The antibody Fv studied here covers a patch of strands and loops on the FKBP-type PPIase domain of the 46 kDa FK506-binding nuclear protein from Spodoptera frugiperda. This surface offers aromatic and aliphatic side chains, an aspartate and a loop with adjacent prolines.

Target: GKVVMVYYEGRLKQNNKMFDNCVKGPGFKFRLGSKEVISGWDVGIAGMKVGGKRKIVCPPAMAYGAKGSPPVIPPNSTLVFEVDLKNVK

Starting design: VH: QVELVQSGAEVKKPGESLKISCKGSGYFSWSSFVGWVRQAPGKGLEWMGIILLLNSWIRYSPSFQGQVTISADKSISTAYLQWSSLKASDTAMYYCARTQRIRRRNSFHYWGQGTLVTVSS VL: DIALTQPASVSGSPGQSITISCTGTSSDVGGLDYVSWYQQHPGKAPKLMIYEVSRQPSGVSNRFSGSKSGNTASLTISGLQAEDEADYYCSSYAKKQVLFVFGGGTKLTVL

Predicted starting complex, target first:
């Protein structure tokens, strides 16, 4: 239920191509546990402490599933995130 | 916190070229679409196309394919809309708009203030 | 091809509820699952009022609600107020094709 601010990089597991990042500025802000992000993040970021870094591997069921997210995330993609928790409010 | 700031109004003659800009400020994500929307005087909104800043992937509306060029410079968080030869019928307000990140690239949550382009003899 | 049809105008009195319809030609993808509504006052940029059929962005009054049935989406404005007088556009996102489309717009007059 808390608002978190993260830096991250996201890559496709199958070919290591980056599909998203946020590595500068005030960071990416969202309310944890509120389905504002893919479920792999709500689960995988839970319990992190400020200054913590975590590698989160999201199977398709916890990411974008069979439909993917055109044009950059193909169907049935496993995603790998490197997440750096910068702040919690 | 996200703000889109468009270049200023333009008064042009038919046949001239033009490139207008849309700069994102504050937090910025490469994984959202930046779109261009036309509104002719007294008319409705028309989607012209989108660009993904991550890799410069572009999708044009069929109605605007070949009529304009969409481009971007992600190093300065800026998208562009360009005409090689303006027509009087290009007179319109042009909005840029940006989607949420990759999960919710299905609606335009952020809008620029608009750039009025007037093309007349 | 996705086309969205809206009535040209609707009107209502302060305090009433009104509904603006947005009818599609149908889509074999989730286009109807990604219907959005935008409000535009004269001289201003559009403002997102509803997305994903019925979700409200932060800062939008709960007087605005969205729904769909079949290939028709609806925007309902309850407790109509003078400031609701504006143009309203529906939009659909066709995820498979990566295309957006706007309806022709509806002018809401508050009497």
């Amino acid at each position: 239920g808390k608002v978190v601010m993260v830096y991250y990089e996201g890559r496709l597991k199958q070919n290591n191509k980056m599909f998203d990042n946020c590595v500068k500025g005030p960071g990416f802000k969202f309310r944890l546990g509120s389905k504002e992000v893919i479920s792999g993040w709500d689960v995988g970021i839970a319990g992190m402490k400020v200054g913590g870094k975590r590698k989160i591997v999201c199977p398709p069921a916890m990411a974008y599933g069979a439909k993917g997210s055109p044009p950059v995330i193909p169907p049935n993609s496993t995603l790998v995130f490197e997440v750096d928790l910068k702040n919690v409010k | 916190q996200v703000e889109l700031v468009q270049s200023g109004a333009e008064v042009k003659k038919p046949g001239e070229s033009l490139k207008i800009s849309c700069k994102g400020s504050g937090y910025f994500s490469w994984s959202s679409f930046v779109g261009w929307v036309r509104q002719a005087p007294g008319k409705g909104l028309e989607w012209m196309g989108i660009i993904l800043l991550l890799n410069s992937w572009i999708r044009y509306s069929p109605s605007f394919q070949g009529q304009v060029t969409i481009s971007a410079d992600k190093s300065i968080s800026t998208a562009y809309l360009q005409w090689s030869s303006l027509k009087a019928s290009d007179t319109a307000m042009y909005y840029c708009a940006r989607t949420q990140r990759i999960r919710r690239r299905n609606s335009f949550h952020y809008w620029g203030q608009g750039t009025l382009v007037t093309v007349s003899s | 091809d996705i086309a969205l049809t809206q009535p040209a105008s609707v009107s209502g009195s302060p305090g009433q509820s009104i509904t603006i319809s947005c009818t599609g030609t149908s889509s074999d993808v989730g286009g109807l699952d990604y219907v959005s509504w935008y409000q535009q006052h004269p001289g201003k940029a559009p403002k997102l009022m509803i997305y994903e059929v019925s979700r409200q962005p932060s800062g939008v009054s709960n007087r605005f609600s969205g729904s769909k049935s079949g290939n028709t989406a609806s925007l309902t404005i309850s407790g109509l107020q003078a400031e609701d007088e504006a143009d309203y556009y529906c939009s659909s996102y066709a995820k498979k094709q990566v295309l957006f489309v706007f309806g022709g717009g509806t002018k809401l007059t508050v009497l």

All structures and outcomes are computed, so each verdict reflects a predicted interface and not a measured affinity. Numbering runs sequentially along each chain. Each variant is built on, and compared with, the incumbent, the best design so far.

## Variant 1

Heavy-chain L54 rests on target F19, and heavy-chain W57 on target P71. Does L54V/W57R show enhanced predicted affinity over the incumbent?

Prediction: No, diminished. The variant has no reliable pose. Both swaps may sacrifice hydrophobic packing, but their effects cannot be separated.

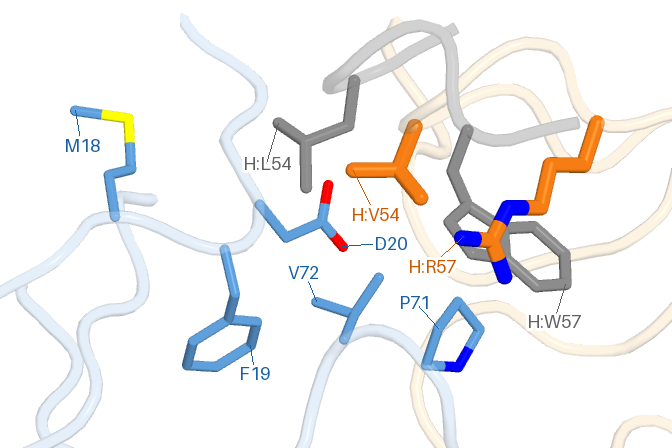
Heavy-chain L54V/W57R near target F19 and P71, with old side chains gray, new ones orange and target residues blue. Throughout, dashed lines are the polar contacts of just the one model drawn; a bond that most other predictions lack is treated as absent in the text.

## Variant 2

Heavy-chain I102, in CDR-H3, touches target F19, S69 and I73, with a backbone hydrogen bond to S69. Is the interaction likely to be reinforced by I102Y?

Prediction: No, likely undermined. No dependable pose emerges; tyrosine may be too bulky here.

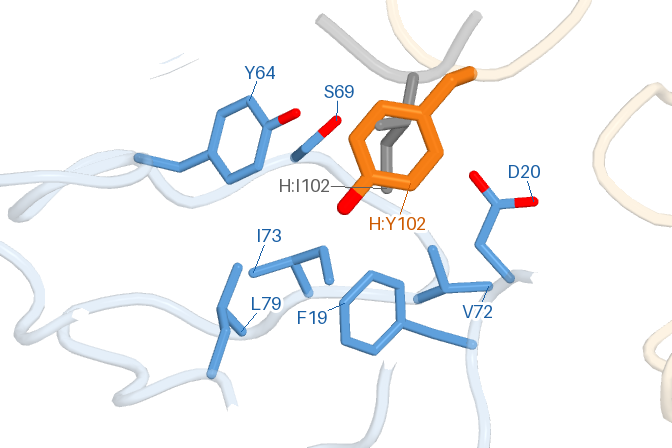
Heavy-chain I102Y among target F19, Y64 and I73.

## Variant 3

Heavy-chain L54H/I102F replaces two residues that contact target F19. Does it improve modelled binding, or is it a liability?

Prediction: It's a liability. Its placement is uncertain, and either the more polar histidine or the larger phenylalanine could be responsible.

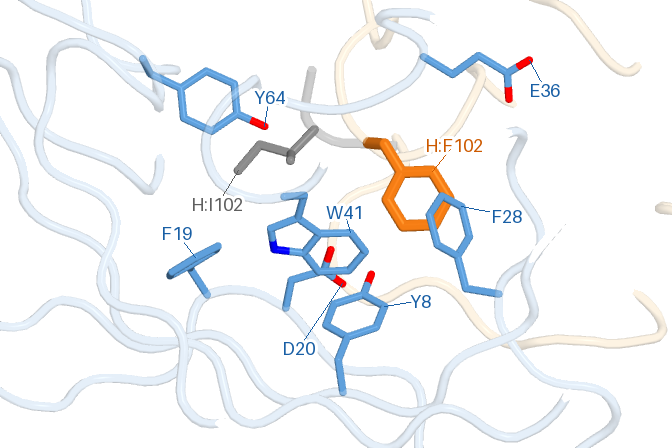
Heavy-chain I102F, laid onto the earlier pose, near target F19, W41 and Y64.

## Variant 4

Heavy-chain R101 hydrogen-bonds to target Y8, forms a salt bridge with D20 and leans on F28. Briefly: R101M and predicted binding?

Prediction: No appreciable effect. Methionine only grazes target D20, and the pose shifts. Heavy-chain S29 and W30 gain hydrogen bonds to that aspartate, perhaps compensating for the arginine.

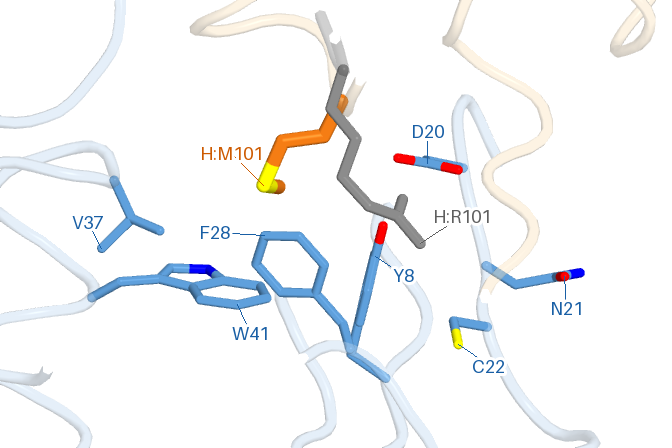
Heavy-chain R101M near target Y8, D20 and F28.

## Variant 5

Heavy-chain R105 hydrogen-bonds to target S69 and the P70 backbone. Does R105Q show enhanced computed affinity over the incumbent?

Prediction: No, comparable. Glutamine merely brushes target S69 and V72, and heavy-chain R101 loses its salt bridge. New CDR-H1 contacts with target M18, D20 and V72 may offset the losses.

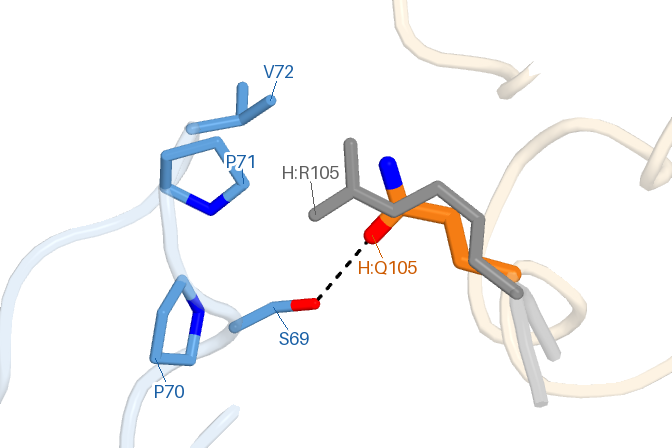
Heavy-chain R105Q beside target S69, P70 and V72.

## Variant 6

Heavy-chain Y27 lies against target C22, while heavy-chain N55 scarcely reaches target V72. Is Y27F/N55M likely to reinforce the interaction?

Prediction: No, it likely undermines it. Both swaps remove polar groups, but without a trustworthy pose the cause stays open.

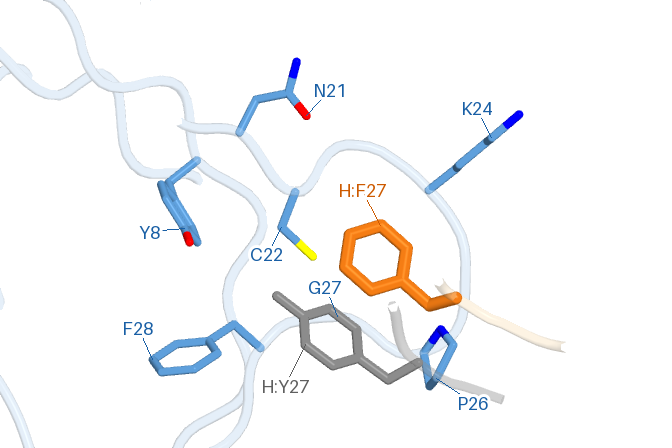
Heavy-chain Y27F near target C22 and K24.

## Variant 7

Heavy-chain R101I/I102N alters the residues contacting target D20 and I73, respectively. Is it expected to improve binding, or be a liability?

Prediction: A liability, so the starting design remains the incumbent. No clear pose forms. Losing the salt bridge, putting an amide among hydrophobic residues, or both may be costly.

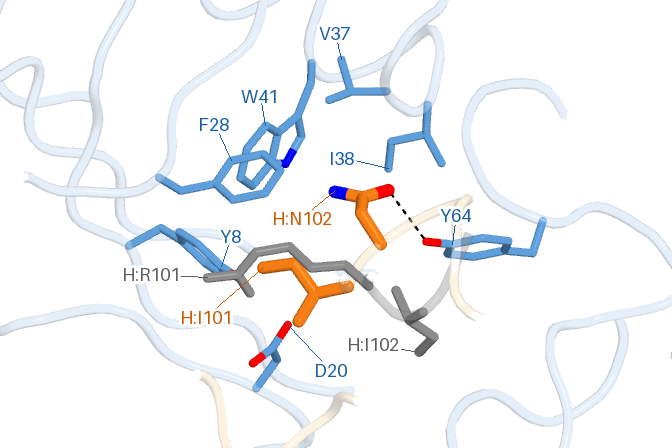
Heavy-chain R101I/I102N near target D20, F28 and Y64.

## Variant 8

Heavy-chain R103 sits against target V37 and Y64. Briefly: R103F and modelled binding?

Prediction: Improves it, making this the incumbent. Phenylalanine meets target F28, V37, I38 and the helix residue W41. This hydrophobic pocket probably suits an uncharged ring better than arginine, whose charge is costly to bury.

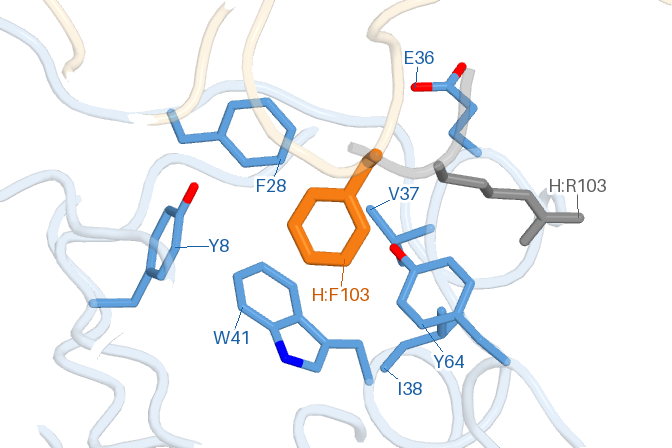
Heavy-chain R103F among target F28, V37, I38 and W41.

## Variant 9

Heavy-chain R101 now pairs with target D20 and contacts N21, C22 and F28; heavy-chain R105 still hydrogen-bonds to target S69 and P70. Does R101S/R105M show enhanced predicted affinity?

Prediction: Yes, greatly enhanced, and both swaps carry forward. Serine touches target F28 and methionine V72, while CDR-H1 rearranges its hydrogen bonds to target F19 and D20. Shedding two long, charged side chains may let the loops settle, though neither swap can be credited alone.

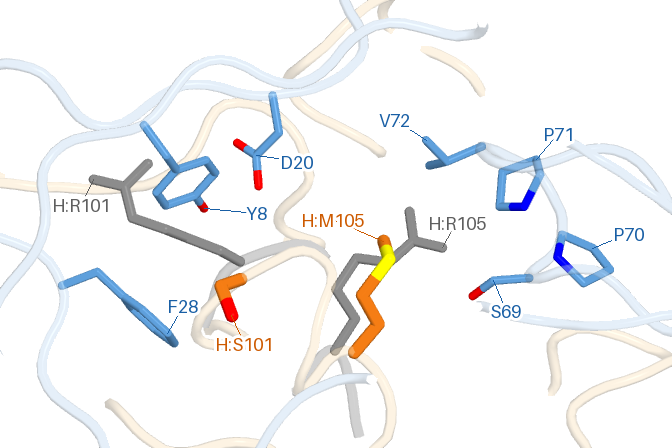
Heavy-chain R101S/R105M near target D20, F28 and V72.

## Variant 10

Heavy-chain S101 touches target F28, and heavy-chain F103 occupies the pocket around target W41. Is the interaction likely to be reinforced by S101G/F103I?

Prediction: No, likely undermined. Isoleucine keeps the ring's partners, but glycine leaves target F28 and hardly reaches Y8 and D20. A looser loop or a less completely filled pocket could explain this.

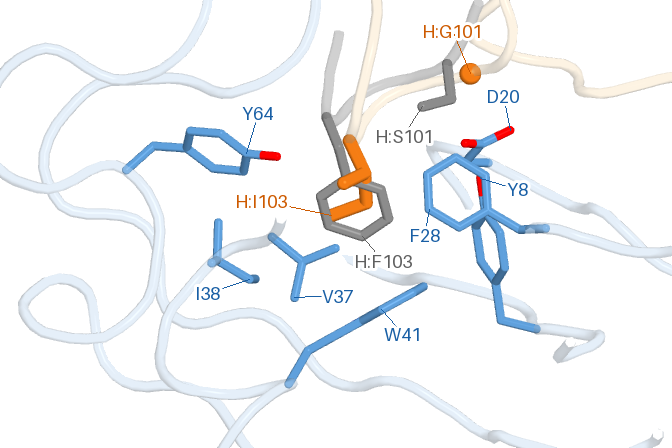
Heavy-chain S101G/F103I near target F28, V37 and W41.

## Variant 11

Heavy-chain N106 has no consistent contact; light-chain R55 hydrogen-bonds to the target backbone at S34 and K35 and touches E36. Does heavy-chain N106Y/light-chain R55K improve computed binding, or is it a liability?

Prediction: It's a liability. Tyrosine adds hydrogen bonds to target S69 and P70, but lysine loses the one to S34. Light-chain K95 and V98 also lose packing against the proline loop, which may help outweigh the gains.

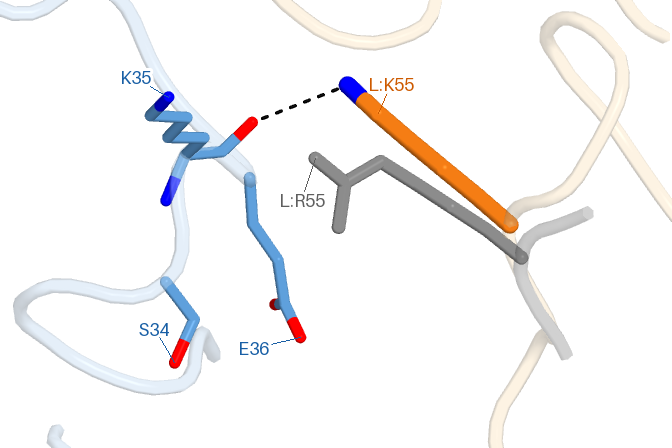
Light-chain R55K beside target S34, K35 and E36.

## Variant 12

Heavy-chain S101 rests against target F28. Briefly: S101I and predicted binding?

Prediction: Impairs it severely. Isoleucine lands among target F19, Y64, V72 and I73, the incumbent's site for heavy-chain I102. The branched side chain seems to force a less favorable seating of CDR-H3.

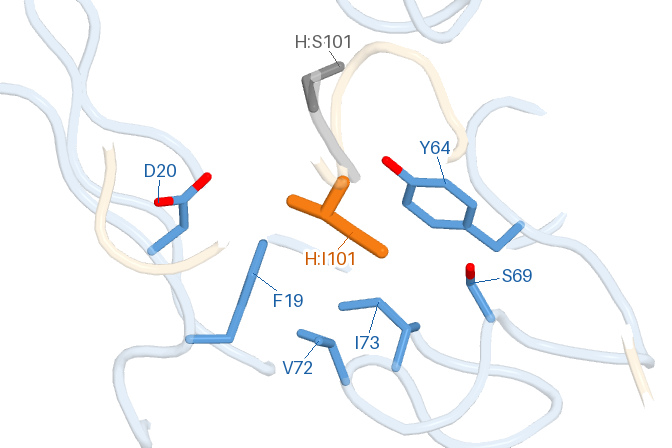
Heavy-chain S101I, with the old binder laid onto the new pose, near target F19, Y64 and I73.

## Variant 13

Heavy-chain S31 hydrogen-bonds to target F19 and D20 and touches V72; light-chain Y93 skims target P70. Does heavy-chain S31N/light-chain Y93W show enhanced modelled affinity?

Prediction: No, sharply diminished. Asparagine keeps the bond to target F19, but heavy-chain positions 30 and 31 lose their backbone bonds to target D20, and tryptophan finds no steady partner. Crowding in CDR-H1 is plausible, though neither swap is tested alone.

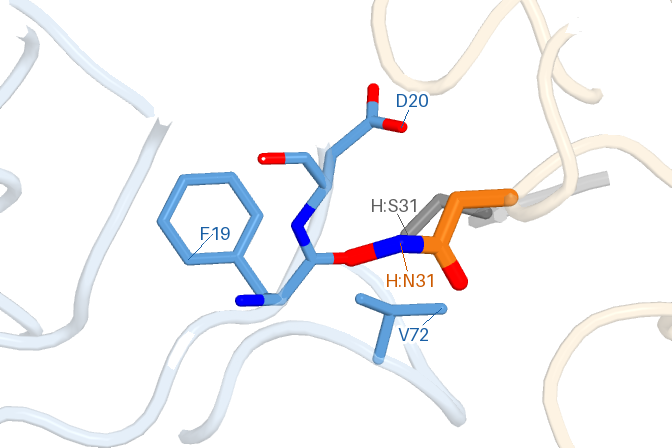
Heavy-chain S31N beside target F19, D20 and V72.

## Variant 14

Heavy-chain W57 covers target P71, while heavy-chain I102 contacts target F19, D20, Y64, V72 and I73. Is W57N/I102W likely to reinforce the interaction?

Prediction: No, it likely undermines it badly. The new tryptophan reaches target W41, L79 and F81, but asparagine abandons P71, and other contacts with target D20, F28 and P70 disappear. Deeper burial may come at the expense of the rim.

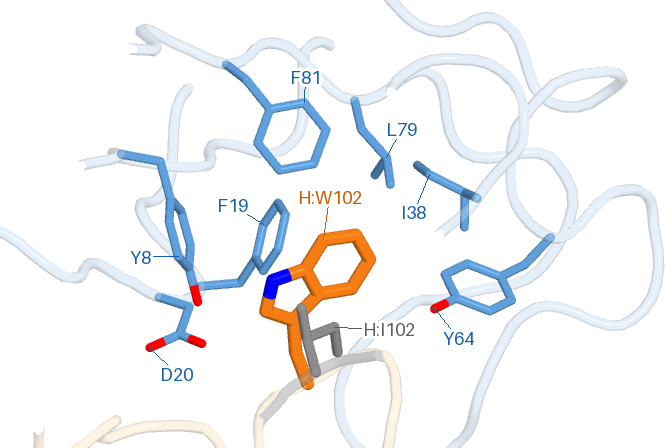
Heavy-chain I102W among target F19, Y64, L79 and F81.

## Variant 15

Heavy-chain Y27 touches target C22; heavy-chain W30 rests on target M18 and makes a backbone bond to D20. Does Y27M/W30P improve predicted binding, or is it a liability?

Prediction: It improves binding and becomes the incumbent. Methionine lies along target K24, proline meets D20 and N21, and light-chain V98 gains target P71. Proline may stiffen CDR-H1 in a useful shape, but its share of the gain is unknown.

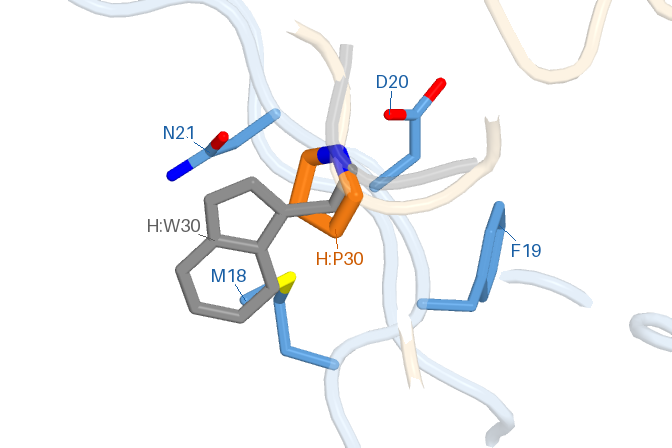
Heavy-chain W30P near target M18, D20 and N21.

## What the target favors

The best design overall is variant 15, carrying heavy-chain Y27M/W30P/R101S/R103F/R105M. Its predicted interface is confidently placed and ranks far above that of the start.

Final design: VH: QVELVQSGAEVKKPGESLKISCKGSGMFSPSSFVGWVRQAPGKGLEWMGIILLLNSWIRYSPSFQGQVTISADKSISTAYLQWSSLKASDTAMYYCARTQSIFRMNSFHYWGQGTLVTVSS VL: DIALTQPASVSGSPGQSITISCTGTSSDVGGLDYVSWYQQHPGKAPKLMIYEVSRQPSGVSNRFSGSKSGNTASLTISGLQAEDEADYYCSSYAKKQVLFVFGGGTKLTVL

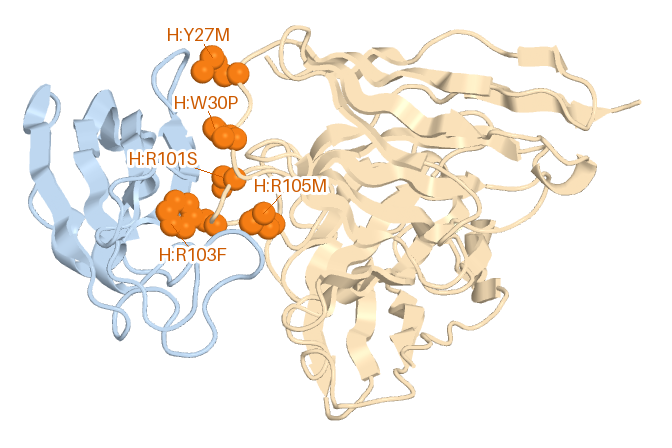
The final complex, with the target pale blue, the binder pale orange and side chains changed from the start as orange spheres.

The predictions favor a hydrophobic CDR-H3 center. Heavy-chain 103 suits phenylalanine, facing target Y8, F28, V37, I38, W41 and F81. Heavy-chain 102 suits isoleucine, against target F19, Y64, V72 and I73. Flanking them, a small serine at heavy-chain 101 and methionine at 105 are favored as a pair.

Around this center, the predictions favor heavy-chain M27 and P30 together, with heavy-chain S29 and S31 hydrogen-bonding to target D20 and F19. They also support keeping heavy-chain L54 on target F19, heavy-chain W57 on target P71 and light-chain R55 by target S34 and K35, though this evidence comes from paired swaps.

They argue against aromatic or polar replacements at heavy-chain 102 and against isoleucine at 101. Extra contacts alone are a poor guide, since a side chain that reaches more of the target can also dislodge its neighbors.